The binding site on ClpS, the ATP-dependent Clp protease adapter protein, posed a problem of mixed chemistry. Its mostly helical surface set methionine, leucine and phenylalanine among amides and charges of both signs, so a binder had to cover greasy patches without stranding polar groups. All binding effects here were inferred from modelled complexes, with structures and outcomes alike computed rather than measured.

Target sequence: MGNNKKDSNSNYPFASPEGEAGVQLVPKLDTPKMYKVILLNDDYTPMDFVVLVLRRFFAKTEEQATEIMLDVHKKGAGVAGVFSLEIAEMKVMQVNQFAQLNQYPLKSTLEEEA

Starting minibinder, 81 residues: SRAERLRRLDRLIEEQLQWDQTLYLGAIKRGMSPDDAFRSAVAQVREANAAVVDDPEDKELLREAFAVAVPEFREFARRAQ

Here is the predicted structure of the unmutated complex.
Amino acid sequence: MGNNKKDSNSNYPFASPEGEAGVQLVPKLDTPKMYKVILLNDDYTPMDFVVLVLRRFFAKTEEQATEIMLDVHKKGAGVAGVFSLEIAEMKVMQVNQFAQLNQYPLKSTLEEEA
Amino acid sequence: SRAERLRRLDRLIEEQLQWDQTLYLGAIKRGMSPDDAFRSAVAQVREANAAVVDDPEDKELLREAFAVAVPEFREFARRAQ
Repeated sequence: MGNNKKDSNSNYPFASPEGEAGVQLVPKLDTPKMYKVILLNDDYTPMDFVVLVLRRFFAKTEEQATEIMLDVHKKGAGVAGVFSLEIAEMKVMQVNQFAQLNQYPLKSTLEEEA
Repeated sequence: SRAERLRRLDRLIEEQLQWDQTLYLGAIKRGMSPDDAFRSAVAQVREANAAVVDDPEDKELLREAFAVAVPEFREFARRAQ
């Protein structure tokens, strides 16, 4: 296994597991920091569209996507997947752009996984 | 309609520019040079756009938004230096 860079990499913008953007990764032992992509609930995006997003961009089965969609609806937010920083940023971009193209207000964000 | 299309375009321009700036500032904080941070952000937004299109109309709309957003992002990056 490769060794990690120095702990000073934690000087990048921070988010606690419950925070917003400003994320960080684990520094030692070359384990990269991982980030949750979070879908946010709103009153206008159809539930079927959220399922479509989860299937298309997060490789969820219909059943997995439905379970996550229900979490978004019931809890206000749901974890769509966990990725390295660059991939998580790409996923958030894809979701937000796809929603805009379909004229829905659905948003996603990322949060560091502790 | 044409008016509806222009409103969609405006929202897409704003979204792409916000992502350009976010990716740029993040890359700078990670130690990337300004030129590399700029090119990396542009490439990432282009890649994301390619992944989300389903039809030629949406593809053209995203291309138009990209063409407007990149010059504005270039000015942002210049001023941030």

Each design was made from, and compared with, the best one so far, called the reference. The starting binder was the first reference.

## Design 1: D54→Y

Binder loop residue D54 formed a salt bridge with target R56. The edit D54→Y left the predicted hold on the target much looser. No reliable pose emerged, plausibly because neutral tyrosine could not replace the charge pairing.

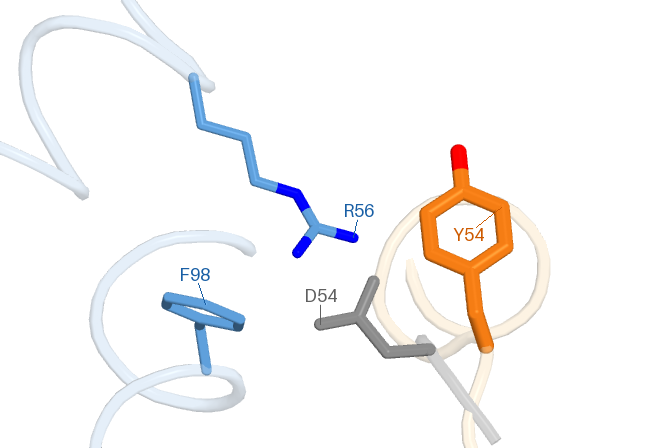
D54→Y overlaid on the reference pose, with the old side chain gray, the new one orange, and target R56 and F98 blue. Only one of the repeated predictions is pictured each time, with dashes for its possible hydrogen bonds; the text goes by what most predictions agree on, which may be fewer bonds.

## Design 2: W19→L, R30→W, L61→W

Binder W19 lay against target E89, V92 and M93, binder R30 met target Y12, and binder L61 grazed target L101. Computed against the reference, the three edits were strongly negative for binding. The binder's placement became uncertain, and no single edit could be blamed.

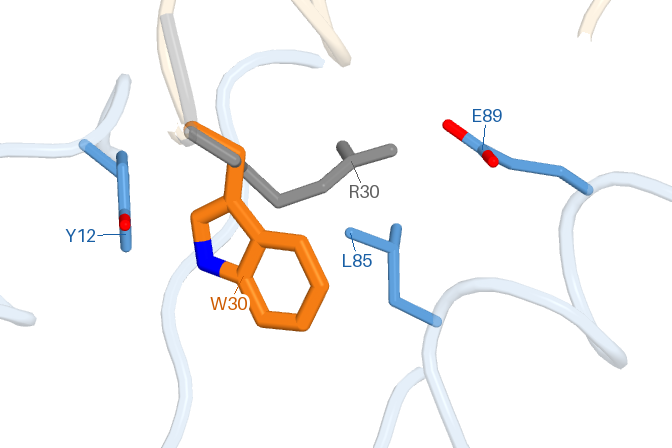
R30→W overlaid on the reference pose, near target Y12, L85 and E89.

## Design 3: E15→L

On binder helix 1, E15 hydrogen-bonded to target N96 and formed a salt bridge with target K107. E15→L likely made a far poorer binder than the reference. The complex could not be modelled confidently, perhaps because leucine could supply neither polar interaction.

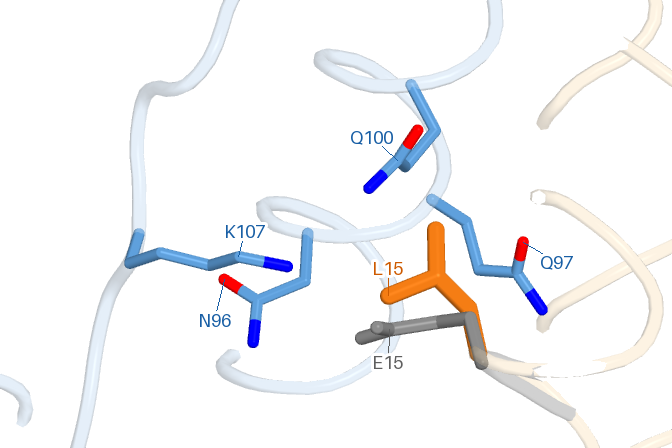
E15→L overlaid on the reference pose, beside target N96, Q97, Q100 and K107.

## Design 4: R8→P, E15→F, D54→L

Binder R8 hydrogen-bonded to the backbone of target L101 and rested on target Q103, while binder E15 and D54 paired with target K107 and R56. With all three replaced, predicted affinity fell sharply. No dependable pose remained. Lost salt bridges and a helix-straining proline were both plausible causes.

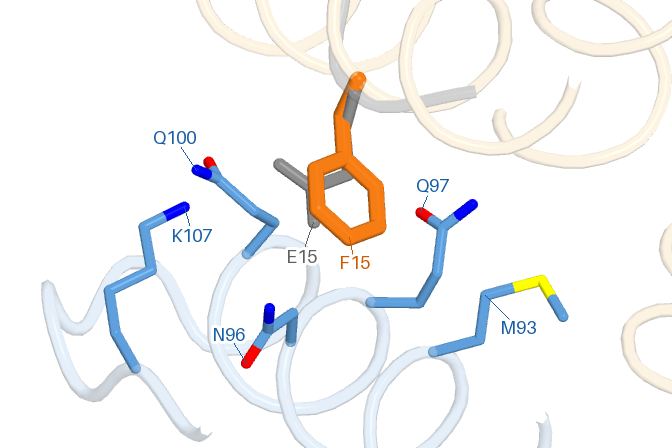
E15→F overlaid on the reference pose, among target M93, N96, Q97, Q100 and K107.

## Design 5: R8→I, A48→H, L62→Y

Binder R8 and L62 both engaged target L101, and binder A48 sat against target M93. Much weaker binding was computed for these edits together, with no trustworthy pose. Histidine may have crowded a space suited to alanine, but its effect was not isolated.

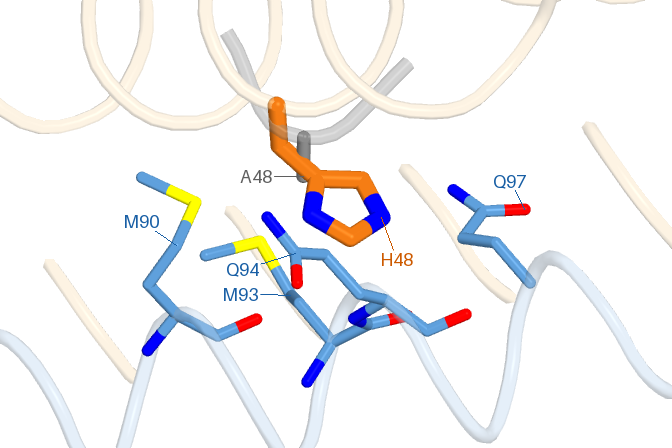
A48→H overlaid on the reference pose, facing target M90, M93, Q94 and Q97.

## Design 6: V45→I

V45, on binder helix 2, only brushed target M93. Changing it to isoleucine greatly loosened the modelled hold and left the pose unresolved. The contacts did not explain so large an effect.

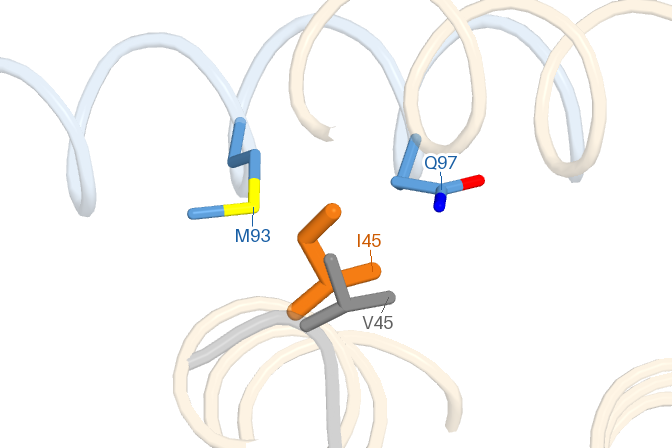
V45→I overlaid on the reference pose, near target M93 and Q97.

## Design 7: L12→V, A51→D, V52→D

Binder L12 touched target L101, and binder A51 met target Q94 while its backbone hydrogen-bonded to target R56. Binder V52 nestled among target F57, Q94, F98 and L101. Against the reference, the computed outcome was heavily negative for binding, with no settled pose. Burying a carboxylate at position 52 was probably costly, though the other edits may have contributed.

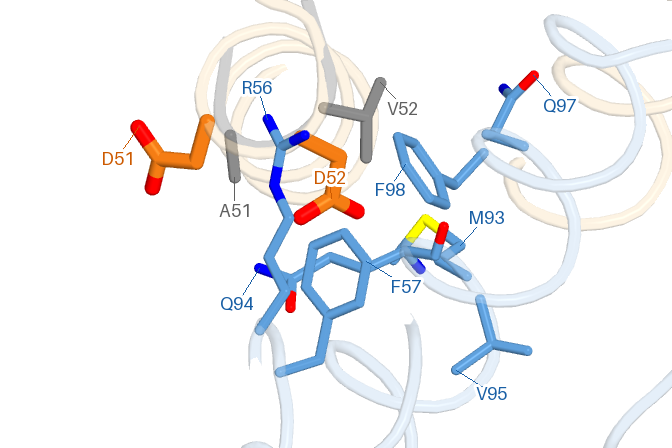
V52→D and A51→D overlaid on the reference pose, with target R56, F57, Q94 and F98.

## Design 8: E15→H

This edit put histidine in place of the binder glutamate that linked target N96 and K107. The result was likely a much poorer binder than the reference, and its position was uncertain. Histidine can hydrogen-bond but lacks the negative charge, which suggested that polarity alone was insufficient.

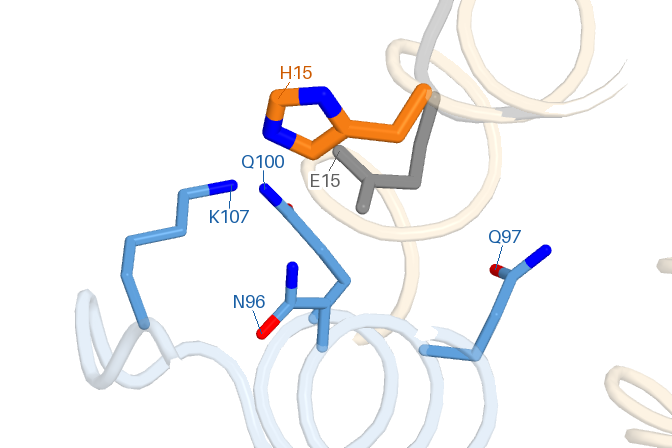
E15→H overlaid on the reference pose, beside target N96, Q97, Q100 and K107.

## Design 9: V52→F

Binder V52 occupied the patch formed by target F57, Q94, F98 and L101. With phenylalanine there, expected affinity was lowered, though less severely than in the preceding designs. The new contacts could not be assigned reliably. The ring was hydrophobic but possibly too large for the space that valine filled.

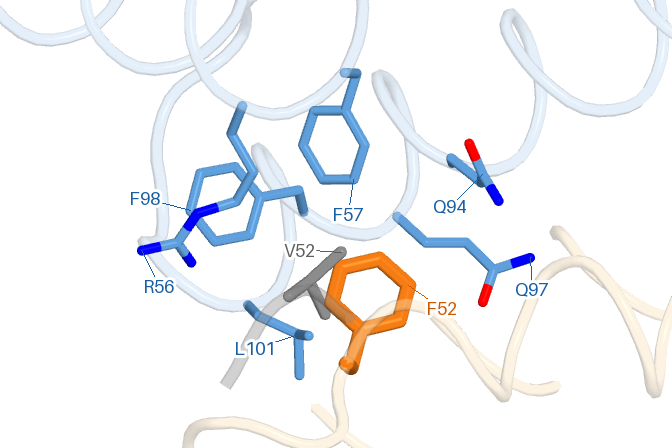
V52→F among target R56, F57, Q94, Q97, F98 and L101.

## Design 10: W19→K, E47→L, D54→W

Binder W19 covered target E89, V92 and M93, binder E47 leaned on target M90, and binder D54 paired with target R56. Calculations for the three edits gave far weaker binding and no credible pose. Losing the aspartate echoed design 1, although the edits' effects could not be separated.

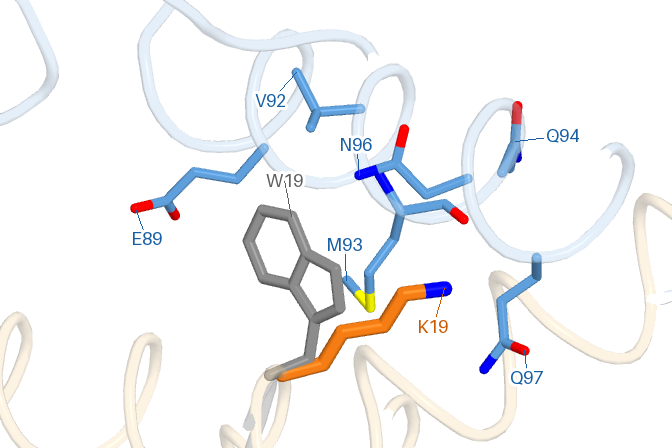
W19→K overlaid on the reference pose, near target E89, V92, M93 and N96.

## Design 11: E15→Y

Tyrosine replaced binder E15, the partner of target N96 and K107. The predicted grip became much looser, and the binder could not be placed with confidence. As with leucine and histidine, the missing carboxylate was the likely cause.

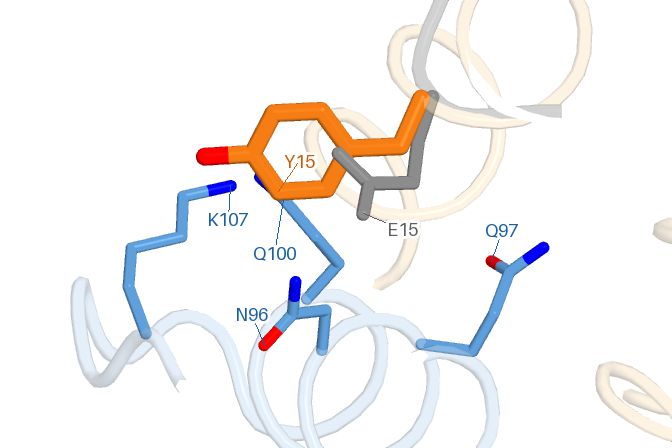
E15→Y overlaid on the reference pose, beside target N96, Q97, Q100 and K107.

## Design 12: L9→R, Q16→N, Q44→R

Binder L9 had no consistent target contact, and binder Q16 skimmed target Q97. Q44, on binder helix 2, only just reached target E86, E89, M90 and M93. Computed against the reference, this combination was strongly positive for binding, and all three edits were carried into the new reference.

Binder R44 formed a salt bridge with target E89, lay against target E86 and hydrogen-bonded to its backbone. Binder R9 still had no steady contact and N16 remained marginal, while binder L12 and L62 gained packing against target Q97. Arginine's reach and charge plausibly suited this acidic end of the site, but no design tested Q44→R alone.

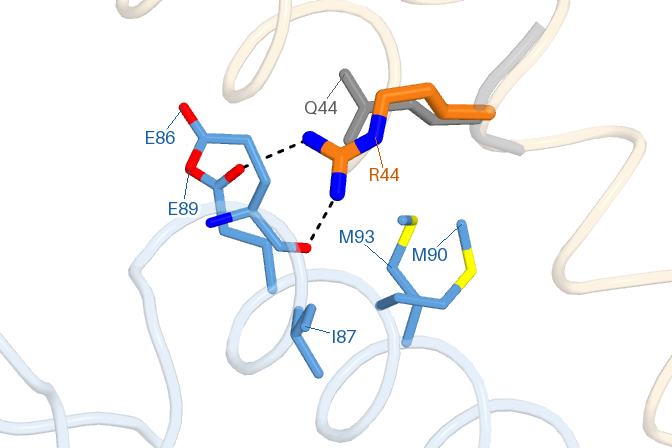
Q44→R beside target E86, I87, E89, M90 and M93.

## Design 13: E15→L

In the new reference, binder E15 retained its salt bridge with target K107. E15→L again likely gave a far poorer binder, without a convincing pose. The gains elsewhere apparently could not compensate for losing this charge pair.

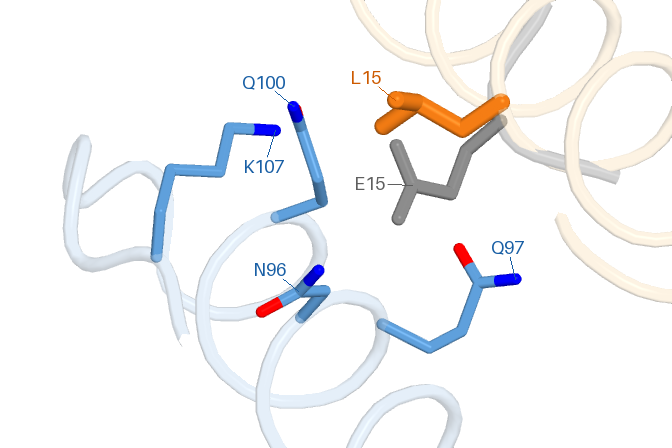
E15→L overlaid on the pose of design 12, near target N96, Q97, Q100 and K107.

## Design 14: V52→E

Binder V52 now contacted target F57, Q94, Q97, F98 and L101. Glutamate there greatly lowered the predicted affinity.

The pose shifted, and binder E52 lost valine's packing, instead lying against target R56 and making a backbone hydrogen bond to it. Binder A51 lost its own bond to that arginine, and binder L12 lost contact with target Q97. Together with V52→F, this suggested that the patch needed a side chain both compact and nonpolar.

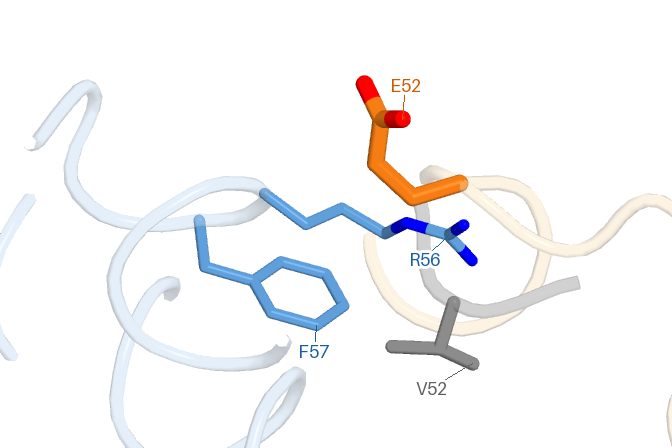
V52→E near target R56 and F57, with the reference binder overlaid on the new pose.

## Design 15: R8→E, E15→K, V52→N

Binder R8 engaged target L101 and Q103, binder E15 paired with target K107, and binder V52 filled the patch around target F57 and F98. Far weaker binding was computed for the trio, and the pose was indeterminate. Each edit offered a possible cause: a lost hydrogen-bond donor, lysine facing lysine, or an amide on a greasy surface.

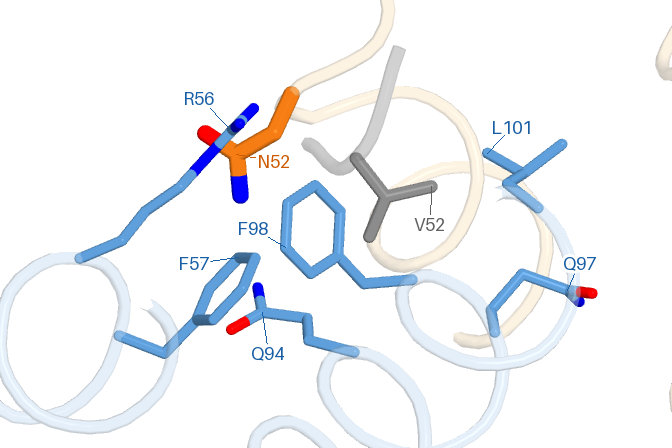
V52→N overlaid on the reference pose, among target F57, Q94, Q97, F98 and L101.

## Design 16: W19→N

W19, on binder helix 1, rested on target V92 and M93. W19→N likely made a better binder than the reference, and the edit was kept.

Binder N19 touched only target M93. Binder E15 gained packing against target N96, Q97 and Q100, while binder L12 lost its contact with target Q97. Removing the bulky ring may have let helix 1 settle more favorably. Leucine and lysine had been tried here only alongside other edits, so whether asparagine itself mattered remained open.

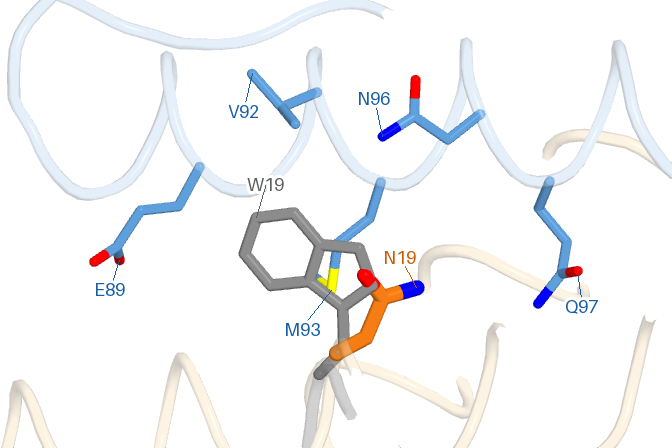
W19→N beside target E89, V92, M93, N96 and Q97.

## The resulting binder

Design 16 was the best overall, carrying L9→R, Q16→N, W19→N and Q44→R. It was predicted to bind far better than the start, with a confidently modelled interface.

Final sequence: SRAERLRRRDRLIEENLQNDQTLYLGAIKRGMSPDDAFRSAVARVREANAAVVDDPEDKELLREAFAVAVPEFREFARRAQ

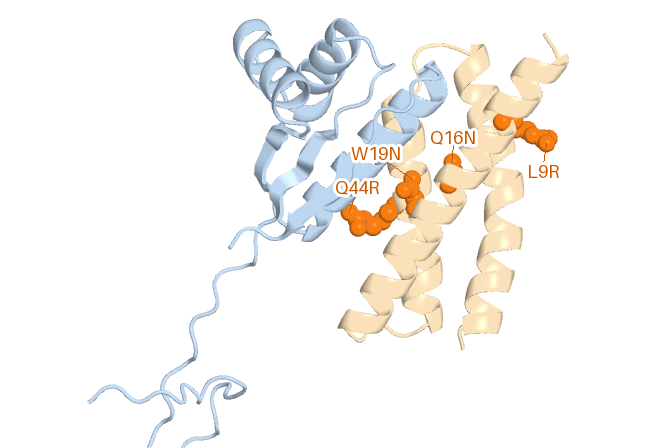
The whole final complex, with the target pale blue, the binder pale orange and the side chains that differ from the start as orange spheres.

## What ClpS wanted from a binder

The predictions favored compact nonpolar packing bordered by matched charges. Binder V52 suited the patch around target F57, F98 and L101, with binder L12 and L62 also covering that leucine. Binder L23 and A48 lay against target M93, where asparagine at binder position 19 fared better than tryptophan.

Acidic side chains were favored at binder positions 15 and 54, opposite target K107 and R56, and single edits supported both. In the best model, binder R30 and R44 paired with target E89, and binder R8 bonded to the backbone of target L101, although these arginine positions were only ever edited in combination.

The predictions argued against removing the carboxylate at binder position 15 or 54, placing an aromatic ring or a negative charge at 52, and assuming that an edit as conservative as V45→I would be harmless.